The target was a bacterial ankyrin repeat domain-containing protein: MNRKQFLTAGITTTGFLVVSPTSAFANQIQDGAQLDKKVVAEFVGAGHGKVEKVKELLEEYPTLLNAAHDWKHGDFETALGAASHVGHLELAQYLIDKGAQANIFTAALFGRIDIIKPMLDLFPSALHAKGPHGFTLLHHAKKGGDTAKEVTEYLTSLGAKETKIALY

The starting binder was a 120-residue nanobody: EVQLVESGGGVVQPGGSLRLSCAASGFTISDYYMYWYRQAAGIERELIASIFDDGSTYYVDSVKGRFTISRDNSENTMYLQMNSLRAEDTGLYYCAAQNPYSADGDKEYWGQGTLVTVSS

Folding the sequences together gives this model.
């Protein structure tokens, strides 16, 4: 059974005690410290299509998975949000497979009418929900292409017209 | 002011080739994430290819091996070389740009599109 041998090196033969540089780096990490905002920004920015950078950062900092960056004035975005509004289906799916928090914009992107219709029946005002940068449900459905055509048509039938609306 | 202008669209026979251009002004393309989207009749825009600030590229499966995205930083222009064209490649081709790390990182810039028609 693999113990958490992360970052350990050196003497391993006597009860698997290994001295590693983790202690030196851990001295710079305080309990309850927030993720570095610059790292969060880099991760979310890479979510717009730099797949290998996303994988690298997520491996190093697993808790970035659902981290949100405030680009300005409450314009919050996650890496899944970034991949979603640019229509990068492969990256969006990768993040979902890692356990990223999918939401109604994700459902629109992937054409999940079986989620969109019940959600809007229960919460009709969600038709006007503001996604990252003000991108709408209609925007996300359109980015989903042919797979999301039924969702696009459904949203349009409810009166959706805008693909982006002002956040402020 | 940022502008993106596509050109190079036209009518071509199946199996033919076209080279699309996206001339950028108001920003330096090597600092941006650059994209090609395609919109076929009756279908929403779909991402088909990307070139990033570090020069790395991405292609959707339907165009891998047939399309090549590139850029010429001295001309501030992105290209899409389209070979072995098929009828399903018919559509409006848009270039788009975003730099998510800049002060305007939430902005997505779009061209007006150039029409590609693949017909016999």
């Amino acid at each position: 059974m693999n113990r958490k041998q992360f970052l350990t090196a050196g003497i391993t033969t006597t009860g698997f005690l290994v001295v590693s540089p983790t202690s030196a780096f851990a001295n710079q990490i305080q309990d309850g410290a927030q993720l570095d905002k610059k790292v969060v920004a880099e991760f979310v920015g890479a979510g717009h299509g730099k797949v290998e950078k996303v994988k690298e950062l997520l491996e190093e900092y697993p808790t970035l998975l659902n981290a949100a960056h405030d680009w300005k004035h409450g314009d919050f975005e996650t890496a899944l949000g970034a991949a979603s509004h640019v229509g990068h289906l492969e990256l969006a799916q990768y993040l979902i497979d890692k356990g990223a928090q999918a939401n109604i914009f994700t459902a629109a992107l992937f054409g999940r009418i079986d989620i969109i219709k019940p959600m809007l029946d229960l919460f009709p005002s969600a038709l006007h929900a503001k996604g990252p940068h003000g991108f709408t449900l209609l925007h996300h459905a359109k980015k989903g292409g042919d797979t999301a055509k039924e969702v696009t048509e459904y949203l349009t039938s409810l009166g959706a017209k805008e693909t982006k609306i002002a956040l402020y | 002011e940022v502008q993106l202008v596509e050109s190079g669209g036209g009518v071509v026979q199946p199996g033919g080739s076209l080279r699309l251009s996206c001339a950028a002004s108001g920003f330096t393309i090597s600092d941006y994430y650059m994209y090609w989207y395609r919109q076929a009749a009756g279908i929403e825009r779909e991402l088909i290819a990307s070139i990033f600030d570090d020069g790395s590229t991405y292609y959707v499966d339907s165009v891998k091996g047939r399309f090549t995205i590139s850029r010429d930083n001295s001309e501030n222009t992105m290209y899409l070389q389209m070979n072995s064209l098929r009828a399903e490649d018919t559509g409006l081709y848009y270039c788009a740009a975003q730099n998510p790390y800049s002060a305007d990182g939430d902005k997505e810039y779009w061209g007006q599109g150039t029409l590609v028609t693949v017909s016999s």

Residues are numbered sequentially along each chain, not by an antibody scheme. All structures were computed rather than measured, so every effect on binding is a prediction.

The site included a largely helical stretch of the target from E42 to K50. Binder Y33, F52 and P100 packed against it, Y35 and Y101 hydrogen-bonded to its backbone, and D53 and D54 formed salt bridges with K50. Nearby, binder L47 and Y58 rested on target H88, while binder Y37 hydrogen-bonded to target V86 and K143. Binder D106 and E108 reached target H133 and F135, respectively.

The first mutant, Y101G, removed a CDR3 tyrosine that lay on target G45 and hydrogen-bonded to the backbone of E42 and A46. Placed in the starting design, the edit was predicted to be highly unfavorable to binding. No reliable pose emerged, perhaps because glycine both lost the ring and loosened the loop.

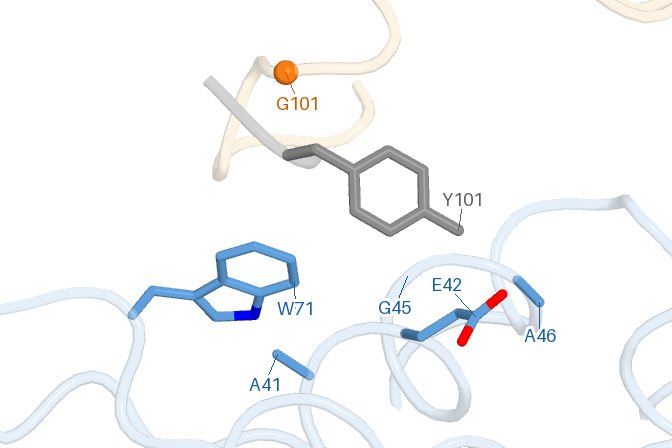
Y101G near target A41, E42, G45, A46 and W71, with the old side chain in gray, the new residue in orange and target residues in blue. Dashes in these pictures mark polar contacts in a single prediction; only those that persist from model to model count as bonds in the text.

Y101T replaced the same helix-contacting tyrosine with threonine. This mutant's computed affinity was far lower than that of the current lead, still the starting design. Its placement was uncertain, suggesting that a hydroxyl on a short side chain could not substitute for tyrosine.

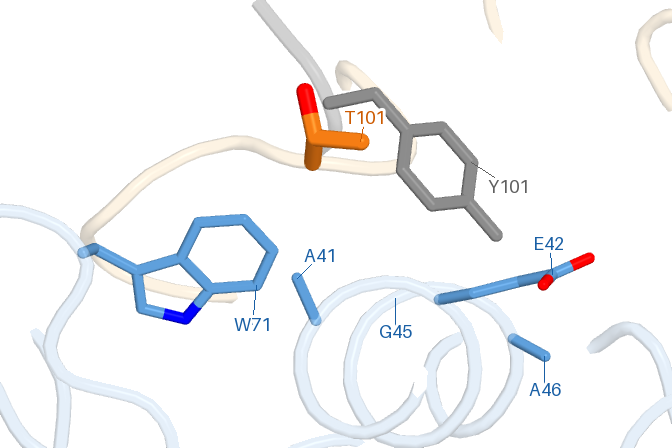
Y101T laid onto the earlier pose, with target A41, E42, G45, A46 and W71.

Q98E put a negative charge on a CDR3 residue that only grazed target H48, H85, V86 and H133. The binder bearing it far outperformed the current lead in predicted binding, and the edit was carried forward. E98 still only brushed H48, H85 and V86, so its own contacts did not explain the gain. Elsewhere, binder Y35 gained packing on target V86, and binder Y101 a hydrogen bond to the backbone of target A41. The benefit may have come from a subtle reseating of the interface.

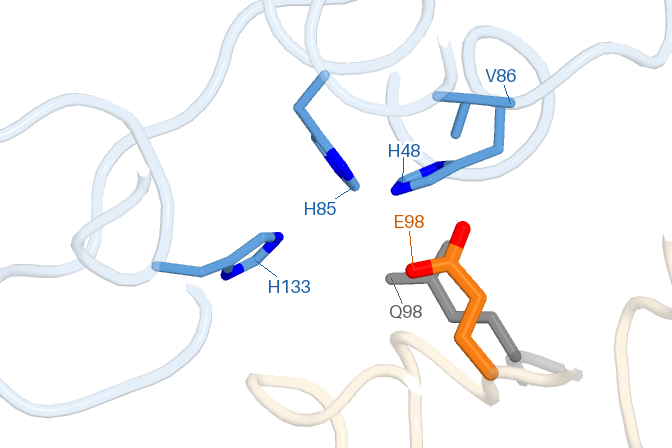
Q98E with target H48, H85, V86 and H133.

Y101G was then tried alongside E98, where the tyrosine bonded to target A41 and lay against G45 and W71. The predicted binding outlook was strongly negative. The mutant had no dependable pose, consistent with the ring anchoring CDR3 in either background.

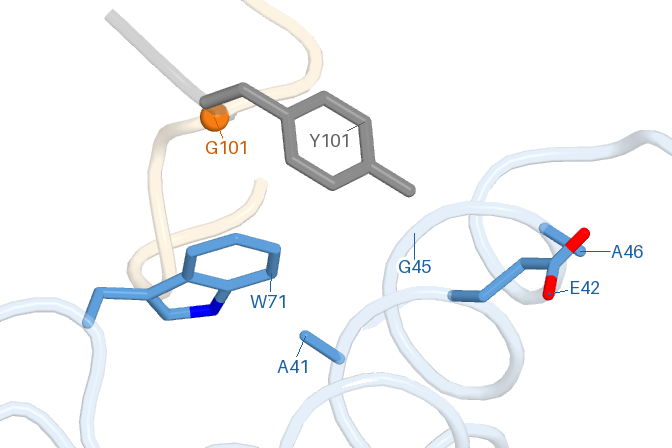
Y101G laid onto the earlier pose, with target A41, E42, G45, A46 and W71.

Y58F removed the hydroxyl from a CDR2 tyrosine that, in the current lead, rested on target H88 and hydrogen-bonded to E90. The mutant was modelled as a much weaker binder. Its contacts could not be assigned with confidence, but because the ring remained, the missing hydrogen-bond donor was the likely cause.

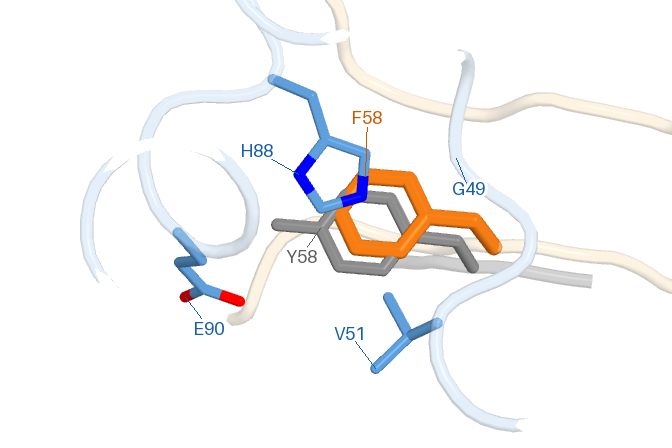
Y58F with target G49, V51, H88 and E90.

F52L was examined next, exchanging a CDR2 ring that covered target H48, G49 and K50 for a branched aliphatic group. Predicted binding was greatly diminished. Leucine still met G49 and K50 but no longer packed against H48. Binder Y101 also lost its bond to target A41, although a like-charge approach between binder D61 and target E90 disappeared too. Hydrophobicity alone seemed insufficient where a flat ring had spanned the surface.

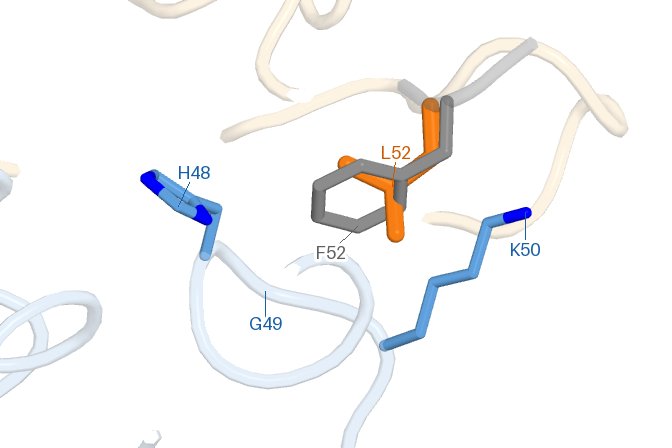
F52L with target H48, G49 and K50.

Y101F kept the ring that lay on target G45 and W71 but removed the hydroxyl of the residue bonded to A41. In the current lead, this edit appeared highly unfavorable to modelled binding. No trustworthy pose was found. Together with the glycine and threonine mutants, this suggested that the position needed both ring and hydroxyl.

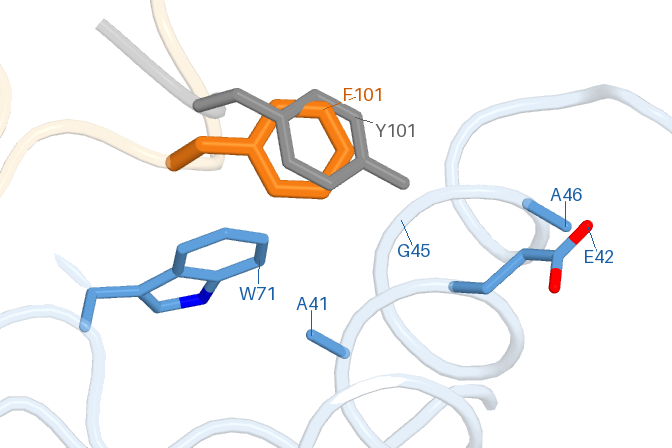
Y101F with target A41, E42, G45, A46 and W71.

Y35P put proline in place of the CDR1 tyrosine resting on target V86. The mutant's expected affinity was far below that of the current lead, and its position on the target was unresolved. Loss of the tyrosine's packing was a plausible cause, possibly compounded by proline's restricted backbone and lack of an amide hydrogen.

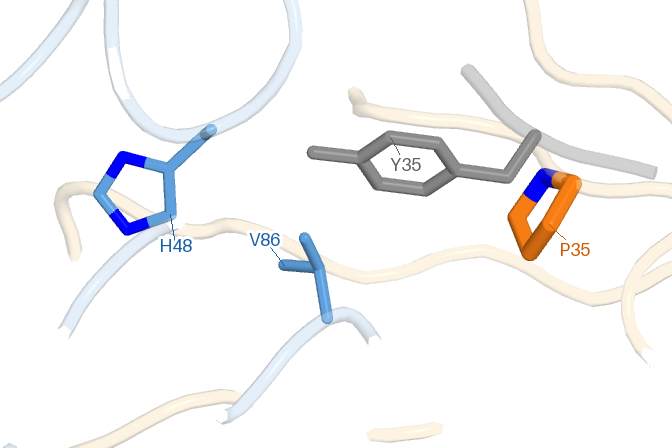
Y35P with target H48 and V86.

F52N substituted a small polar amide for the ring over target H48, G49 and K50. The binder bearing it fell far short of the current lead in predicted binding. It took up no well-defined pose, probably because asparagine offered too little surface to cover this patch.

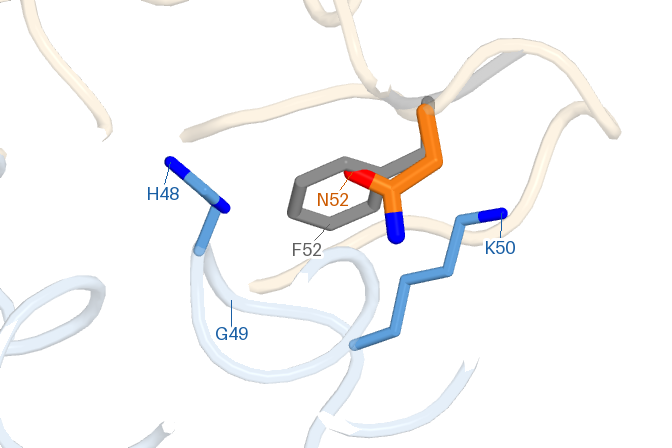
F52N laid onto the earlier pose, with target H48, G49 and K50.

D54E lengthened by one methylene a CDR2 side chain that formed a salt bridge with target K50. The computed outlook for binding was sharply negative, and no reliable contacts could be read. Since the charge was unchanged, the reach of aspartate, or its influence on loop shape, may have mattered.

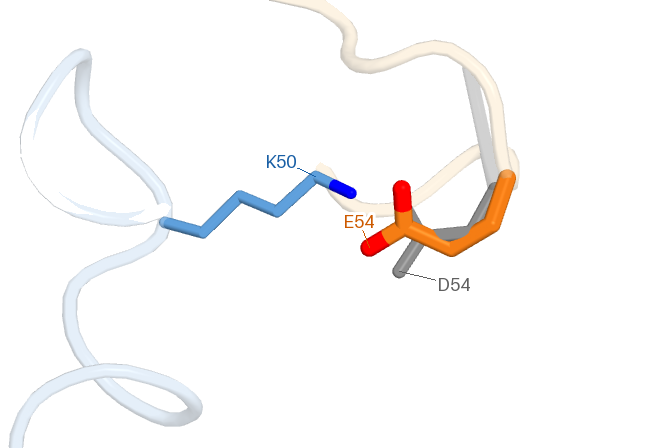
D54E laid onto the earlier pose, with target K50.

F52E introduced a carboxylate where phenylalanine lay across target H48, G49 and K50. This mutant was predicted to bind much more weakly than the current lead and could not be placed with confidence. Glutamate can pair with lysine, but any attraction to K50 apparently failed to repay the loss of aromatic packing.

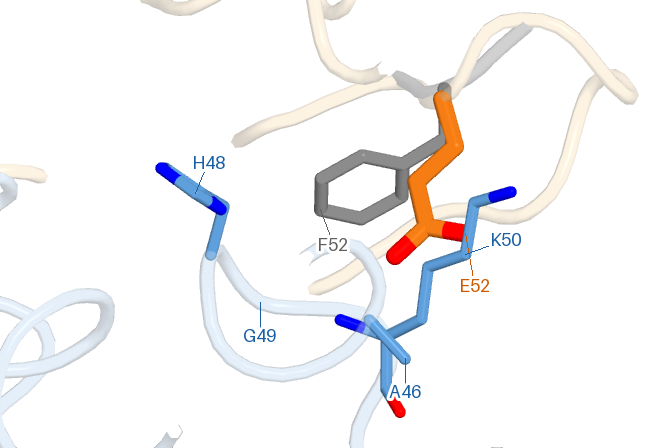
F52E laid onto the earlier pose, with target A46, H48, G49 and K50.

Y35H was then examined, giving the residue against target V86 a smaller, more polar ring. Modelled binding was severely reduced. The pose was left in doubt, which suggested that an aromatic ring lacking tyrosine's size and chemistry was not enough.

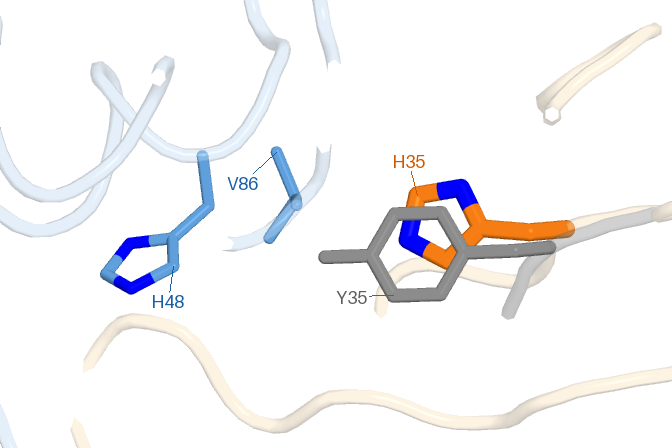
Y35H with target H48 and V86.

Y35V offered target V86 a short hydrophobic partner in place of that tyrosine. Within the current lead, the edit was computed to be very unfavorable to binding, and no credible pose resulted. Valine probably could not span the gap, and limited reach would account for proline and histidine as well.

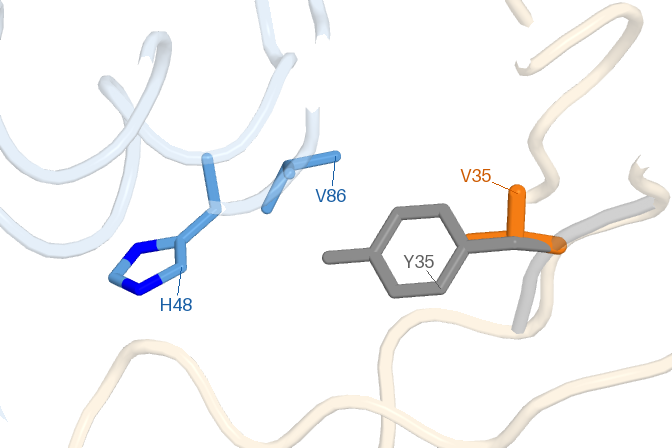
Y35V laid onto the earlier pose, with target H48 and V86.

D104M replaced a CDR3 aspartate, in only glancing contact with target K72, with nonpolar methionine. Predicted affinity was far lower than for the current lead, and the mutant's placement was uncertain. So slight a contact did not explain the loss, although aspartate may have supported the loop's conformation.

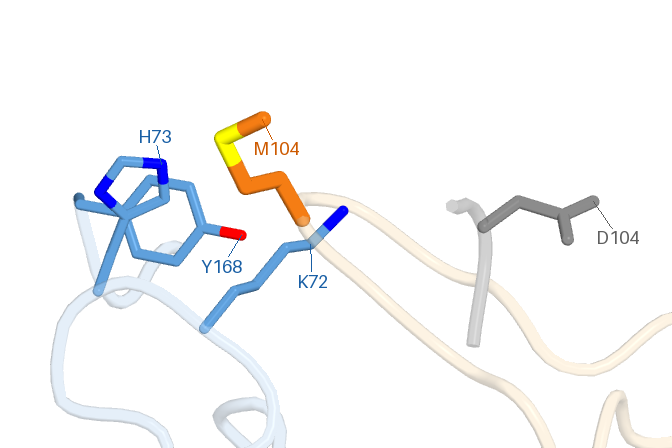
D104M laid onto the earlier pose, with target K72, H73 and Y168.

Y58W enlarged the CDR2 residue that lay on target H88 and bonded to E90. The binder bearing it outperformed the current lead in predicted binding, and the edit was retained. Tryptophan preserved both interactions and added a hydrogen bond to H88. Like tyrosine and unlike phenylalanine, it combines an aromatic face with a hydrogen-bond donor, which probably suited this histidine and glutamate pair.

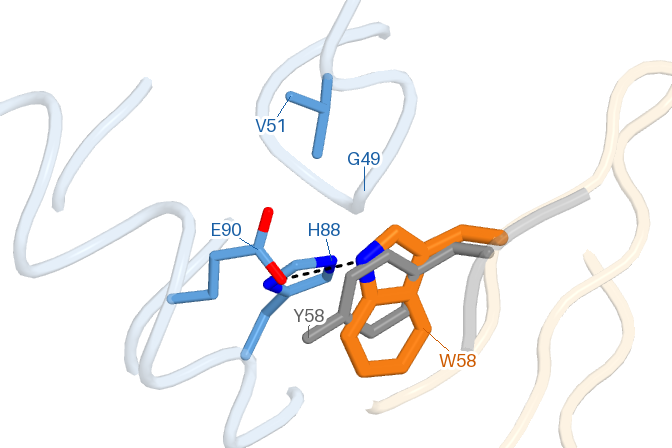
Y58W with target G49, V51, H88 and E90.

F52E was tried with both E98 and W58 present, again replacing the ring on target H48, G49 and K50. Its predicted binding outlook was strongly negative. No dependable pose emerged, implying that the gain at position 58 had not made the phenylalanine dispensable.

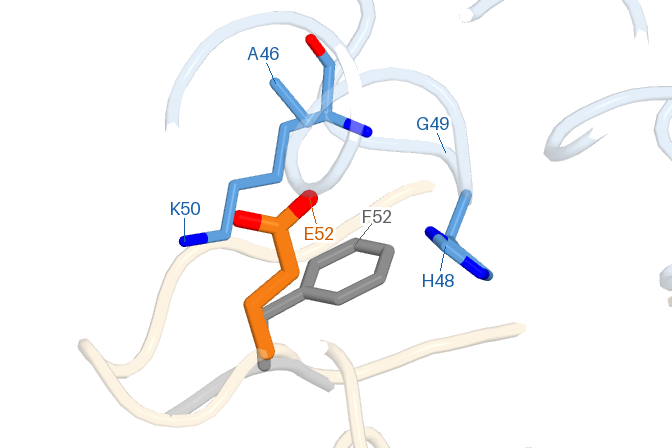
F52E laid onto the earlier pose, with target A46, H48, G49 and K50.

The best design overall carried Q98E and Y58W, had a confidently modelled interface, and was predicted to bind far better than the start: EVQLVESGGGVVQPGGSLRLSCAASGFTISDYYMYWYRQAAGIERELIASIFDDGSTWYVDSVKGRFTISRDNSENTMYLQMNSLRAEDTGLYYCAAENPYSADGDKEYWGQGTLVTVSS

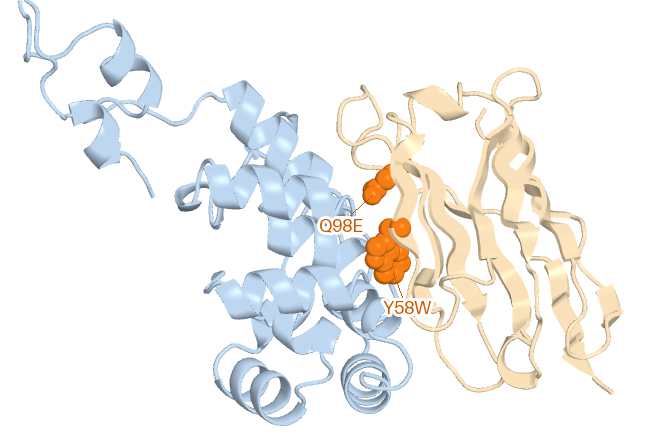
The whole final complex, with the target in pale blue, the binder in pale orange and the Q98E and Y58W side chains as orange spheres.

Against this target, the predictions favored a binder built around aromatic side chains. These were phenylalanine at 52 across target H48, G49 and K50, tyrosine at 35 against V86, and tyrosine at 101 to cover G45 and W71 while bonding to the helix backbone. At binder position 58 they favored a ring able to donate a hydrogen bond near target H88 and E90, with tryptophan the best of those tried. They also preferred glutamate to glutamine at 98, and aspartate to the replacements tried at 54 and 104. Binder Y33, Y37, D53, P100 and E108 contributed further contacts but were never varied.

The predictions argued against shrinking the aromatic residues, removing their hydrogen-bond donors, or trading ring packing for a possible charge pair. Even conservative edits, such as tyrosine to phenylalanine or aspartate to glutamate, carried large predicted costs where the original residue made a specific polar contact.